# A nanobody against an IS200-like transposase domain

A tyrosine on a helix of the target, a bacterial transposase IS200-like domain-containing protein, is the landmark of this site. Near it lie strands bearing histidines, valines and a phenylalanine, and loops that carry arginines.

Target sequence: MHVHLVFVTKYRRGVFDDEMLTRCEKIMRKVCEDFEAELKEFNGERDHVHLLINYPPKIAVSKLVNSLKGVSARRIRQEFTGRINRATMHGHLWSPSYFSASCGGAPLAIVRQYIEQQKRPL

Starting nanobody: QGQLVESGGGLVQPGGSLRLSCADAGDAMSNFFMAWYRQAPGKERELVARIYSEDLTTYADFVKGRFTISRDNAKSTLYLQMNSLKPEDTAMYYCAREEPSQGRKTYWGQGTRVTVSA

Co-folded model of the target and the binder:
């Protein structure tokens, strides 16, 4: 099954640069693997990320989201401590809300192209 | 059916404000991503702001807190409040309806022109 997720930083703070997004993608991919899921597409900008994930139907999307946000917030803060603390003003990385939509039966090429077209920071 | 009609553009002095509106006559606006894009002459169309849900919005870096996207689902209307306008904001502004998860192409309005000049 496929899901399109969007996570936004708390208060829309411009946290990510290209290095952080590259690291965030690797962390998100590892979390997906631990859920027997596959991160099909990842992209983002300074204040948000998009994910396309193929996941087993037995997995609750809300549990996958909680792990994706929690693990990435902890790992990114550990690896980029000074920069993340300043950018978030020592607060939470992610907004508690998120976007989620099932992509069952939809042309995944359109979803992937939409995600890929998001403009990464320099 | 489902046509997007922008309004509220015009000529304004630097530092001024405009409120753009986008009416969606055919569809419940809460079912889609809604966005504002802009295109200056000779440049590529670029995202200004997007609303994913009432409390989930994103903005381009150049906005720097000057613009606010919002929508009124009861009126099927999307807004862009633009404050502290600069000459660099001069462009054609487009409303867009986006539903990539349902495999639909982005649907564009005709645009409204914003000119920021002394």
């Amino acid at each position: 099954m496929h899901v399109h997720l969007v996570f936004v930083t708390k208060y829309r703070r411009g946290v990510f640069d290209d290095e952080m997004l590259t690291r965030c993608e690797k962390i998100m991919r590892k979390v997906c693997e631990d859920f027997e899921a596959e991160l099909k597409e990842f992209n983002g900008e300074r204040d948000h990320v998009h994910l396309l994930i193929n996941y087993p139907p037995k997995i609750a999307v809300s549990k996958l989201v909680n792990s994706l946000k929690g693990v990435s917030a902890r790992r990114i803060r550990q690896e980029f401590t000074g920069r993340i603390n300043r950018a978030t003003m020592h607060g939470h990385l992610w907004s508690p809300s998120y976007f989620s939509a099932s992509c069952g039966g939809a042309p995944l090429a359109i979803v992937r192209q939409y995600i890929e077209q998001q403009k990464r920071p320099l | 059916q489902g046509q997007l009609v922008e309004s509220g553009g015009g000529l304004v002095q630097p530092g001024g404000s405009l409120r753009l509106s986008c009416a969606d006559a055919g569809d419940a606006m809460s079912n889609f991503f809604m966005a504002w894009y802009r295109q200056a002459p000779g440049k590529e169309r670029e995202l200004v702001a997007r609303i994913y849900s009432e409390d989930l919005t994103t903005y381009a870096d150049f906005v720097k807190g000057r613009f606010t996207i919002s929508r009124d689902n009861a009126k099927s209307t999307l807004y862009l409040q633009m404050n502290s306008l600069k000459p660099e904001d001069t462009a054609m502004y487009y409303c867009a309806r986006e539903e990539p998860s349902q495999g639909r192409k982005t649907y564009w309005g005709q645009g409204t022109r914003v000119t920021v000049s002394a």

Every structure here, and every gain, loss or lack of change, is a computed estimate rather than a measurement. Numbering runs sequentially along each chain, with no antibody scheme.

That tyrosine is Tyr114, and all three of the nanobody's CDR loops reach it in the starting model. Each round makes one or more swaps in the reference, the best design so far, and ranks the variant against it.

## The Arg12 loop and the Tyr114 helix

Round 1 makes T57Y in CDR2, where the threonine hydrogen-bonds to the target's Arg12. The swap is expected to enhance affinity, and the variant becomes the reference. Tyr57 rests against Arg12, and its ring probably offers the long, flat-ended arginine a broader surface than threonine can.

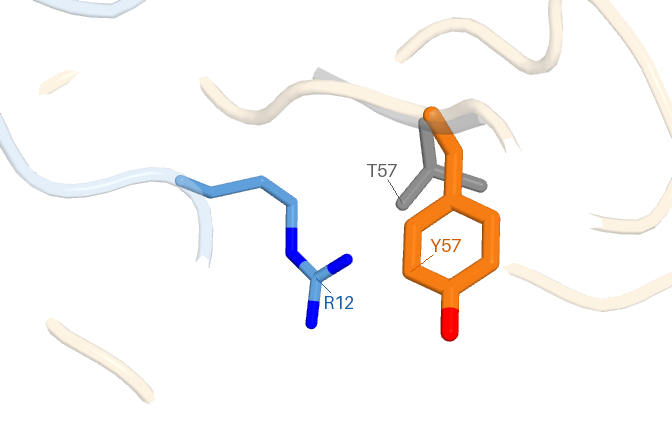
T57Y beside Arg12, with the old side chain in gray, the new one in orange and the target in blue. These views use one predicted model apiece and draw its polar contacts as dashes; the text counts only contacts that most of the models share.

Round 2 pairs D55N with E98L. The binder's Asp55 grazes target Ser97, while Glu98 in CDR3 lies against Tyr114 and hydrogen-bonds to it. The pair is predicted to be severely damaging and is dropped. The variant cannot be placed reliably, so there are no new contacts to read. Leucine's inability to hydrogen-bond is a plausible cause, though the swaps are not separated.

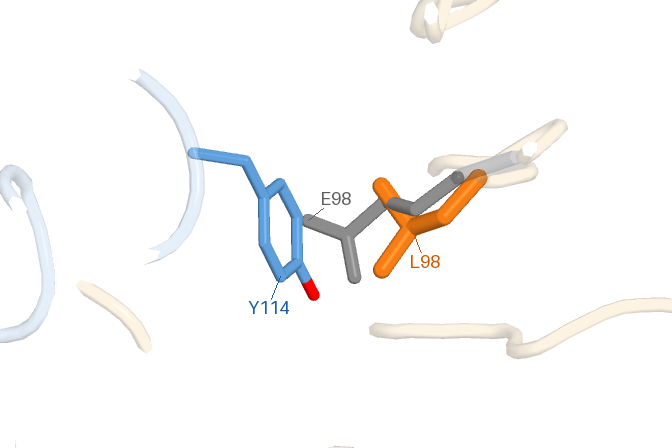
E98L near target Tyr114, with the variant laid onto the reference pose.

In round 3, R50M replaces a CDR2 arginine that hydrogen-bonds to the target's Tyr114 and Gln118. This variant comes out far behind in the prediction, with no dependable pose. Methionine keeps much of the length but lacks the charged, hydrogen-donating tip, which suggests that the tip is what matters.

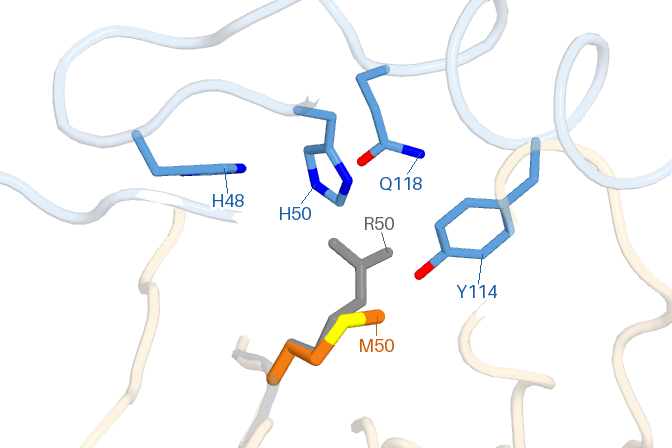
R50M overlaid on the reference pose, among target His48, His50, Tyr114 and Gln118.

## Around His4 and Phe99

Round 4 combines F33M and G103S. Phe33 in CDR1 sits against target His4, Phe99 and Tyr114, and Gly103 in CDR3 brushes Ala106, Pro107 and Ile110. Together the swaps are expected to reduce affinity sharply, and the reference stands. The complex is too uncertain to show whether the flexible methionine or the loss of glycine is responsible.

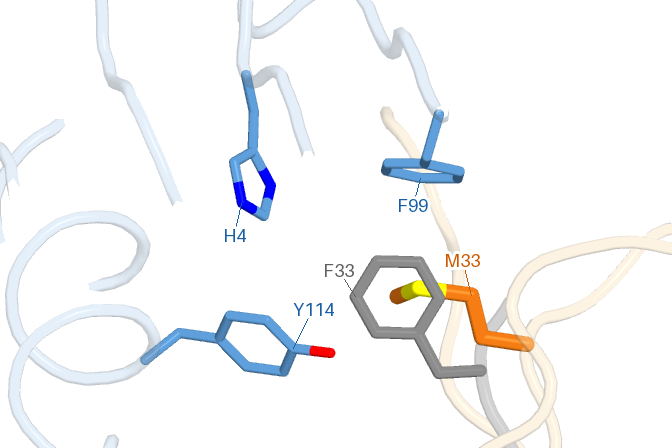
F33M with target His4, Phe99 and Tyr114.

Round 5 tries S101T, at a CDR3 serine that hydrogen-bonds to target His4. The prediction puts it far behind and settles on no clear placement. Since threonine keeps the hydroxyl, its extra methyl may crowd the site or shift the loop.

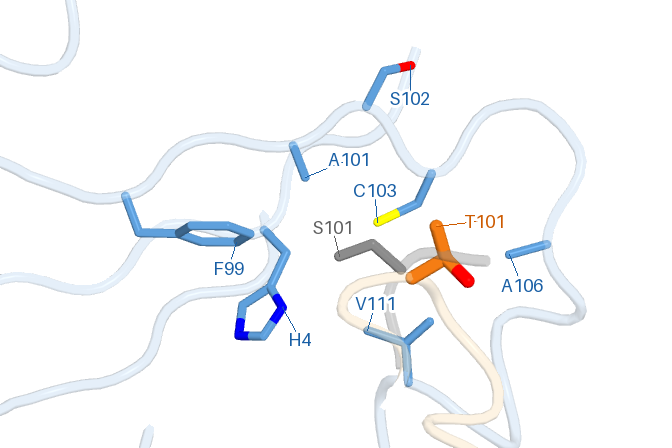
S101T superimposed on the reference pose, near target His4, Phe99 and Cys103.

Round 6 brings F33W and G103A, changing the binder's ring beside His4, Phe99 and Tyr114 and its glycine near Pro107. The combination is predicted to be very damaging, and no trustworthy complex emerges. Both swaps add bulk, so crowding at either position could account for it.

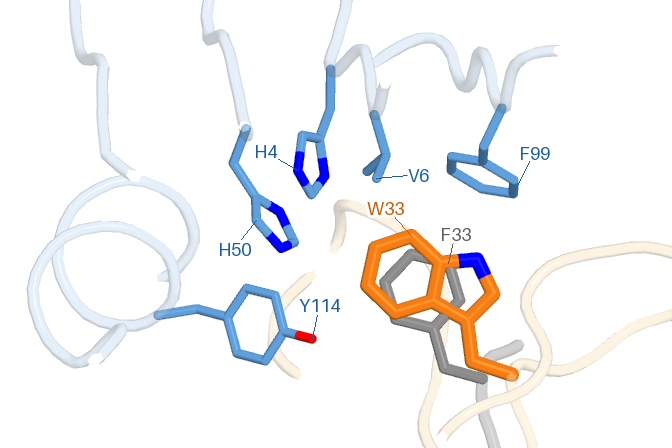
F33W among target His4, Val6, His50, Phe99 and Tyr114.

In round 7, Y57Q replaces the ring lying on target Arg12, and S101G replaces the serine bonded to His4. A large drop in affinity is expected. The geometry is unresolved, but lost aromatic packing, a missing hydroxyl and a looser CDR3 are all candidates.

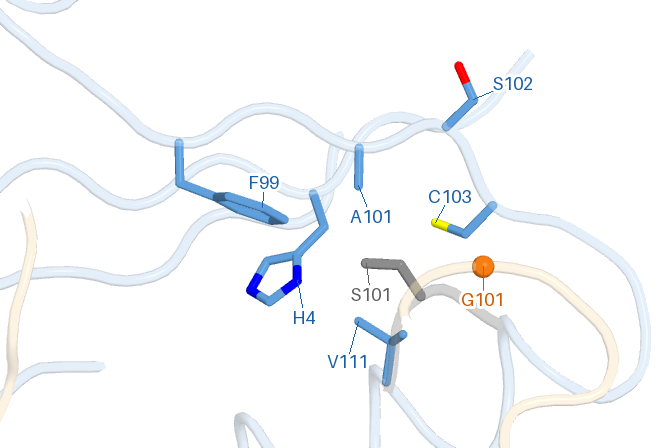
S101G with nearby target residues, including His4, Phe99 and Cys103.

Round 8 changes the same partners of Arg12 and His4, this time with Y57A and S101D. It also comes out far behind in the prediction, leaving the round 1 design as the reference. Without a credible pose, one can only suspect that alanine offers Arg12 too little surface, or that aspartate brings charge into a partly nonpolar spot.

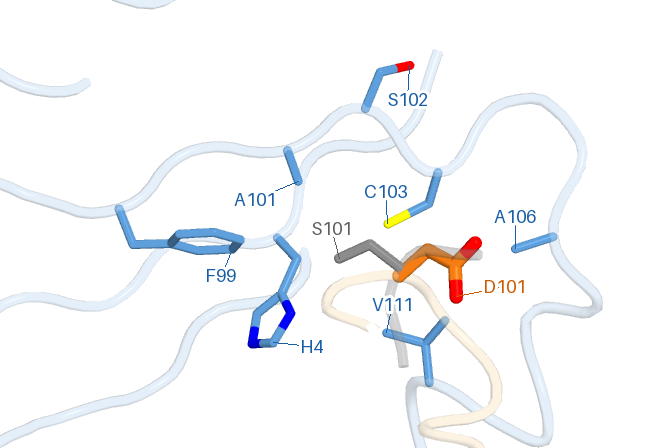
S101D laid onto the reference pose, near target His4, Phe99 and Val111.

## The strand face

Round 9 makes F33I and L56F. The binder's Phe33 contacts His4, Phe99 and Tyr114, while its Leu56 lies on Val8, Tyr98 and Phe99. The pair is predicted to be advantageous, and both swaps carry forward. Ile33 keeps only Phe99, whereas Phe56 adds Val6 and Ser97 to the leucine's partners.

Elsewhere on the binder, Arg50 now leans on Tyr114, Tyr57 gains a backbone hydrogen bond to Arg12, and Ser101 meets Cys103, while Thr58 loses its hold on Val8 and Asp47. The nanobody seems to settle a little differently, and this round alone cannot credit either swap.

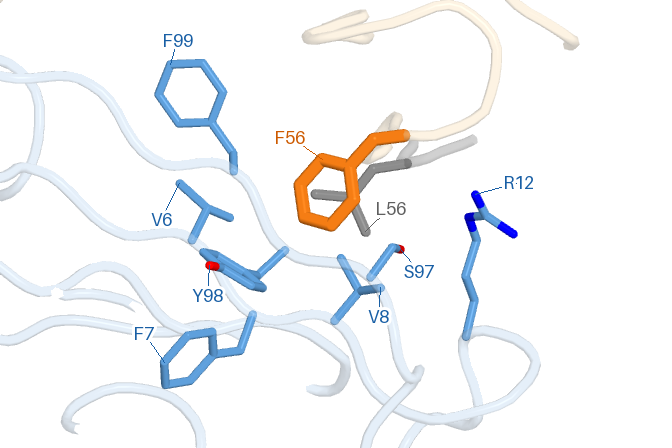
L56F with target residues including Val6, Val8, Ser97, Tyr98 and Phe99.

Round 10 joins Y52F to P100Y. Tyr52 in CDR2 covers target Val6, His50 and Phe99 and hydrogen-bonds to His50, and Pro100 in CDR3 rests on Tyr114. The swaps are expected to reduce affinity greatly and are set aside. No firm pose results; the missing hydroxyl, or a large ring in place of a loop-stiffening proline, could be to blame.

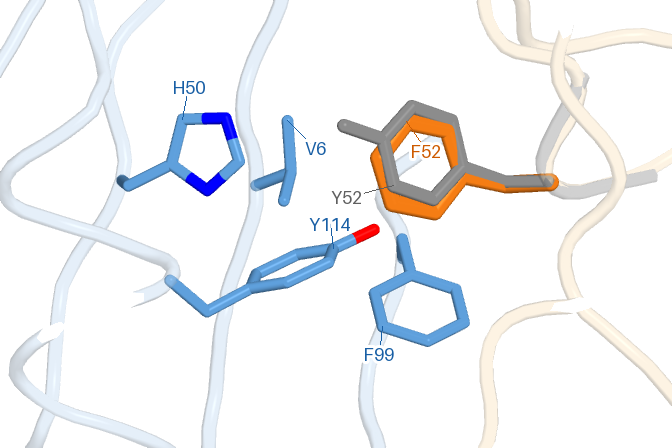
Y52F overlaid on the reference pose, with target Val6, His50, Phe99 and Tyr114.

Round 11 makes I33F alone, returning phenylalanine to where isoleucine touches target Phe99. The variant falls far behind in the prediction and has no convincing placement. Phe33 is accommodated alongside Leu56 in earlier designs, so the trouble may be that the interface cannot seat rings at both 33 and 56.

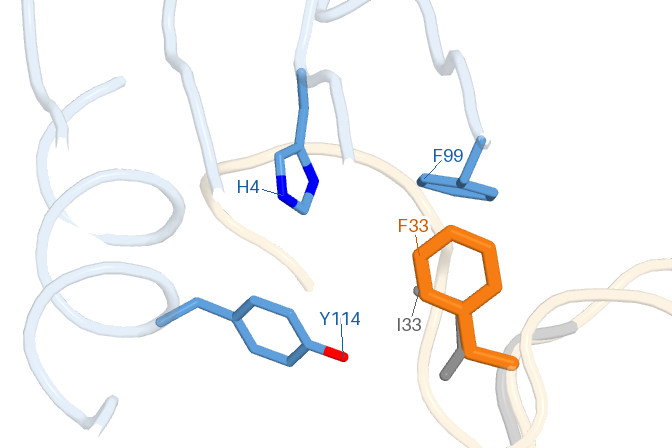
I33F superimposed on the reference pose, beside target His4, Phe99 and Tyr114.

## His48 and the flanking loops

Round 12 changes neighbours in CDR2 with T58H and Y59S. Thr58 sits against target His48, and Tyr59 at this stage only skims Glu45 and His48. The variant comes out ahead in the prediction and takes over as the reference. His58 stays on His48, Ser59 lightly touches Asp47, and the binder's Tyr57 gains a hydrogen bond to Arg12. Histidine may suit this polar patch, or the smaller serine may give the loop room to adjust.

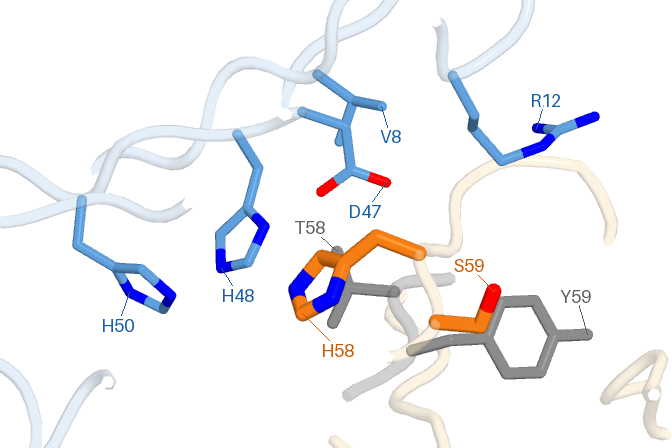
T58H and Y59S with target Val8, Arg12, Asp47, His48 and His50.

Round 13 tests Y57F with Q102I. Tyr57 both lies against target Arg12 and hydrogen-bonds to it, while Gln102 in CDR3 just reaches Ala106. The pair is predicted to be highly damaging, with the binding mode left in doubt. Each swap removes a polar group, and either loss might matter.

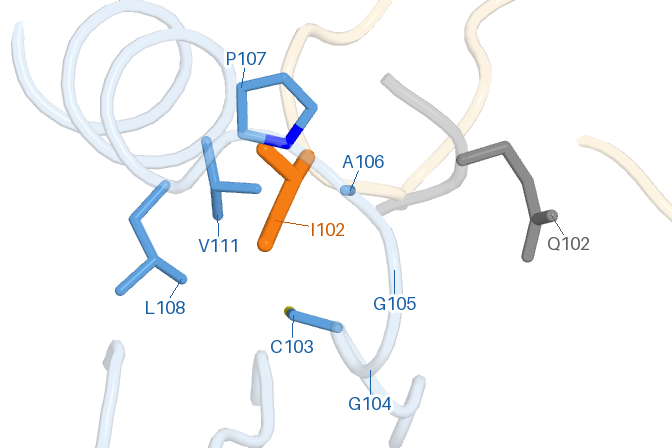
Q102I laid onto the reference pose, near target Cys103, Ala106, Pro107 and Val111.

In round 14, Y52F and Y57T alter the binder tyrosines that hydrogen-bond to His50 and Arg12, respectively. Predicted affinity falls steeply, and no reliable arrangement is found. Both variants containing Y52F thus fare badly, which fits a role for that hydroxyl without isolating it.

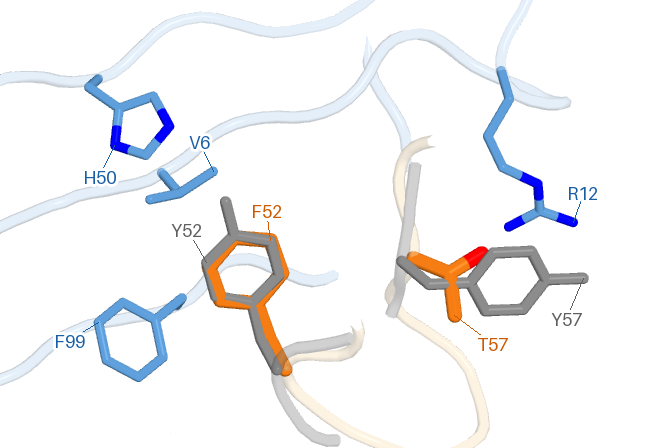
Y52F and Y57T overlaid on the reference pose, with target Val6, Arg12, His50 and Phe99.

Round 15 makes G103N, at the binder glycine that grazes Ala106, Pro107 and Ile110. It is expected to reduce affinity by a wide margin, and the pose is indeterminate. Such faint contacts do not explain the result. Perhaps there is no room for a side chain, or CDR3 needs a backbone shape that favors glycine; either would fit the serine and alanine variants too.

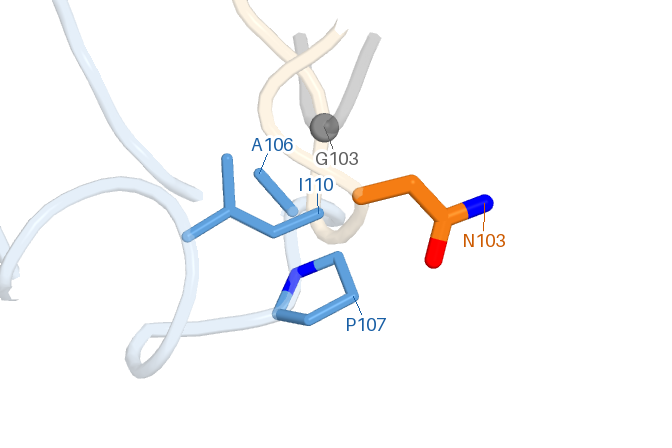
G103N superimposed on the reference pose, beside target Ala106, Pro107 and Ile110.

Round 16 applies Y57T by itself, replacing the tyrosine that lies along target Arg12 and bonds to it. The swap is predicted to be strongly damaging, so the round 12 design remains the reference. Thr57 still hydrogen-bonds to Arg12, including through the backbone, and the binder's His58 even gains a bond to Asp47. What disappears is the packing against the arginine, which points, as round 1 does, to the value of the ring.

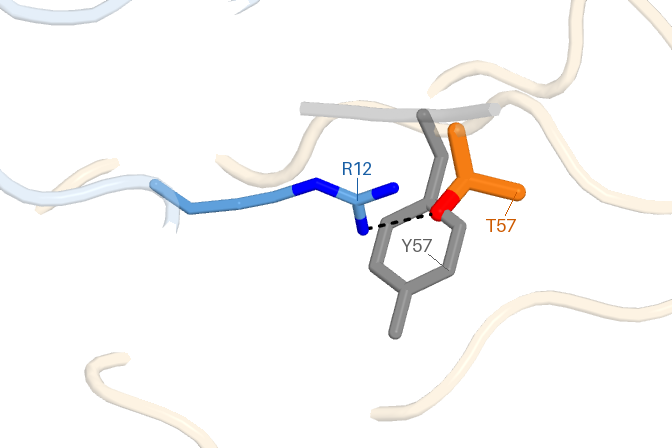
Y57T beside target Arg12.

## The patch at Val8 and Tyr98

Round 17 makes F56L, where the binder's phenylalanine spreads over Val6, Phe7, Val8, Ser97, Tyr98 and Phe99. The swap is expected to enhance affinity and is kept. Leu56 touches just Val8, Tyr98 and Phe99, so the extent of contact does not explain the gain; leucine may simply fit with less strain. Taken with round 11, this suggests that Ile33 is the useful half of round 9.

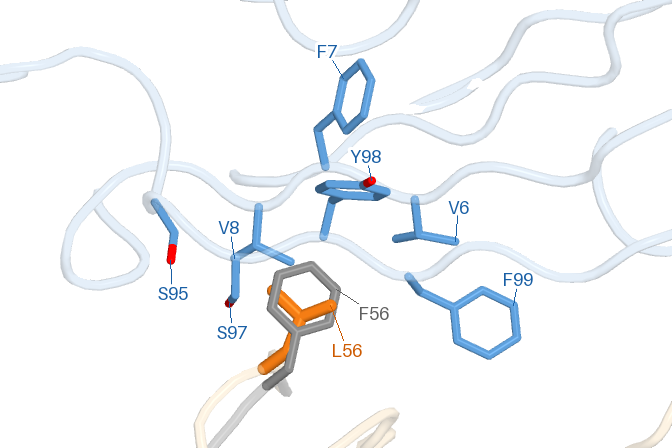
F56L with target residues including Val6, Val8, Ser97, Tyr98 and Phe99.

## The whole interface

The round 17 design is the best overall, carrying F33I, T57Y, T58H and Y59S. It comes out far ahead of the start in the prediction, and its interface is modelled with confidence.

Final nanobody: QGQLVESGGGLVQPGGSLRLSCADAGDAMSNFIMAWYRQAPGKERELVARIYSEDLYHSADFVKGRFTISRDNAKSTLYLQMNSLKPEDTAMYYCAREEPSQGRKTYWGQGTRVTVSA

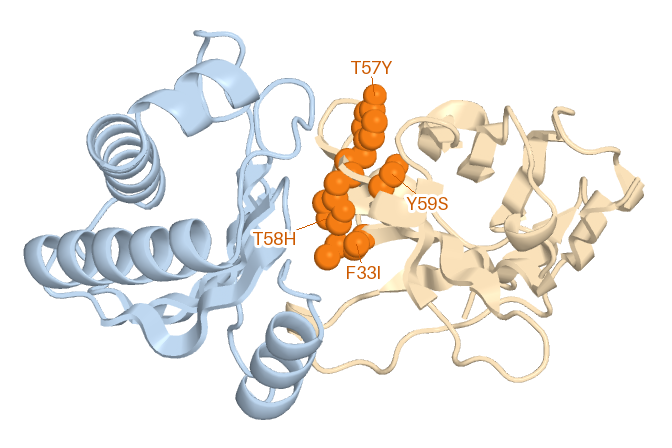
The final complex, with the target in pale blue, the binder in pale orange and side chains that differ from the start as orange spheres.

At the target's helix, the predictions favor polar partners for Tyr114. The binder's Arg50 hydrogen-bonds to it and to Gln118, Glu98 also bonds to it, and Pro100 rests against it. On the strands they favor branched aliphatic side chains, Ile33 and Leu56, against target Phe99, alongside Tyr52 with its hydrogen bond to His50.

Toward the target's arginines, the preferred binder has Tyr57, offering Arg12 both a ring and a hydrogen bond. His58, which arrives together with Ser59, touches and hydrogen-bonds to target His48. Framework Asp61 forms a salt bridge with Arg46, though it is never varied. In CDR3 the predictions favor keeping Gly103 and Ser101 small, the serine ending up against target Cys103.

The single swaps they most clearly disfavor are methionine at 50, threonine at 57 or 101, asparagine at 103, and phenylalanine at 33 when 56 is also phenylalanine. Changes at 52, 98 and 100 look risky too, but are seen only in pairs. Overall, the predictions favor a binder that keeps its polar anchors, lays a tyrosine on Arg12 and covers the strand face without overfilling it.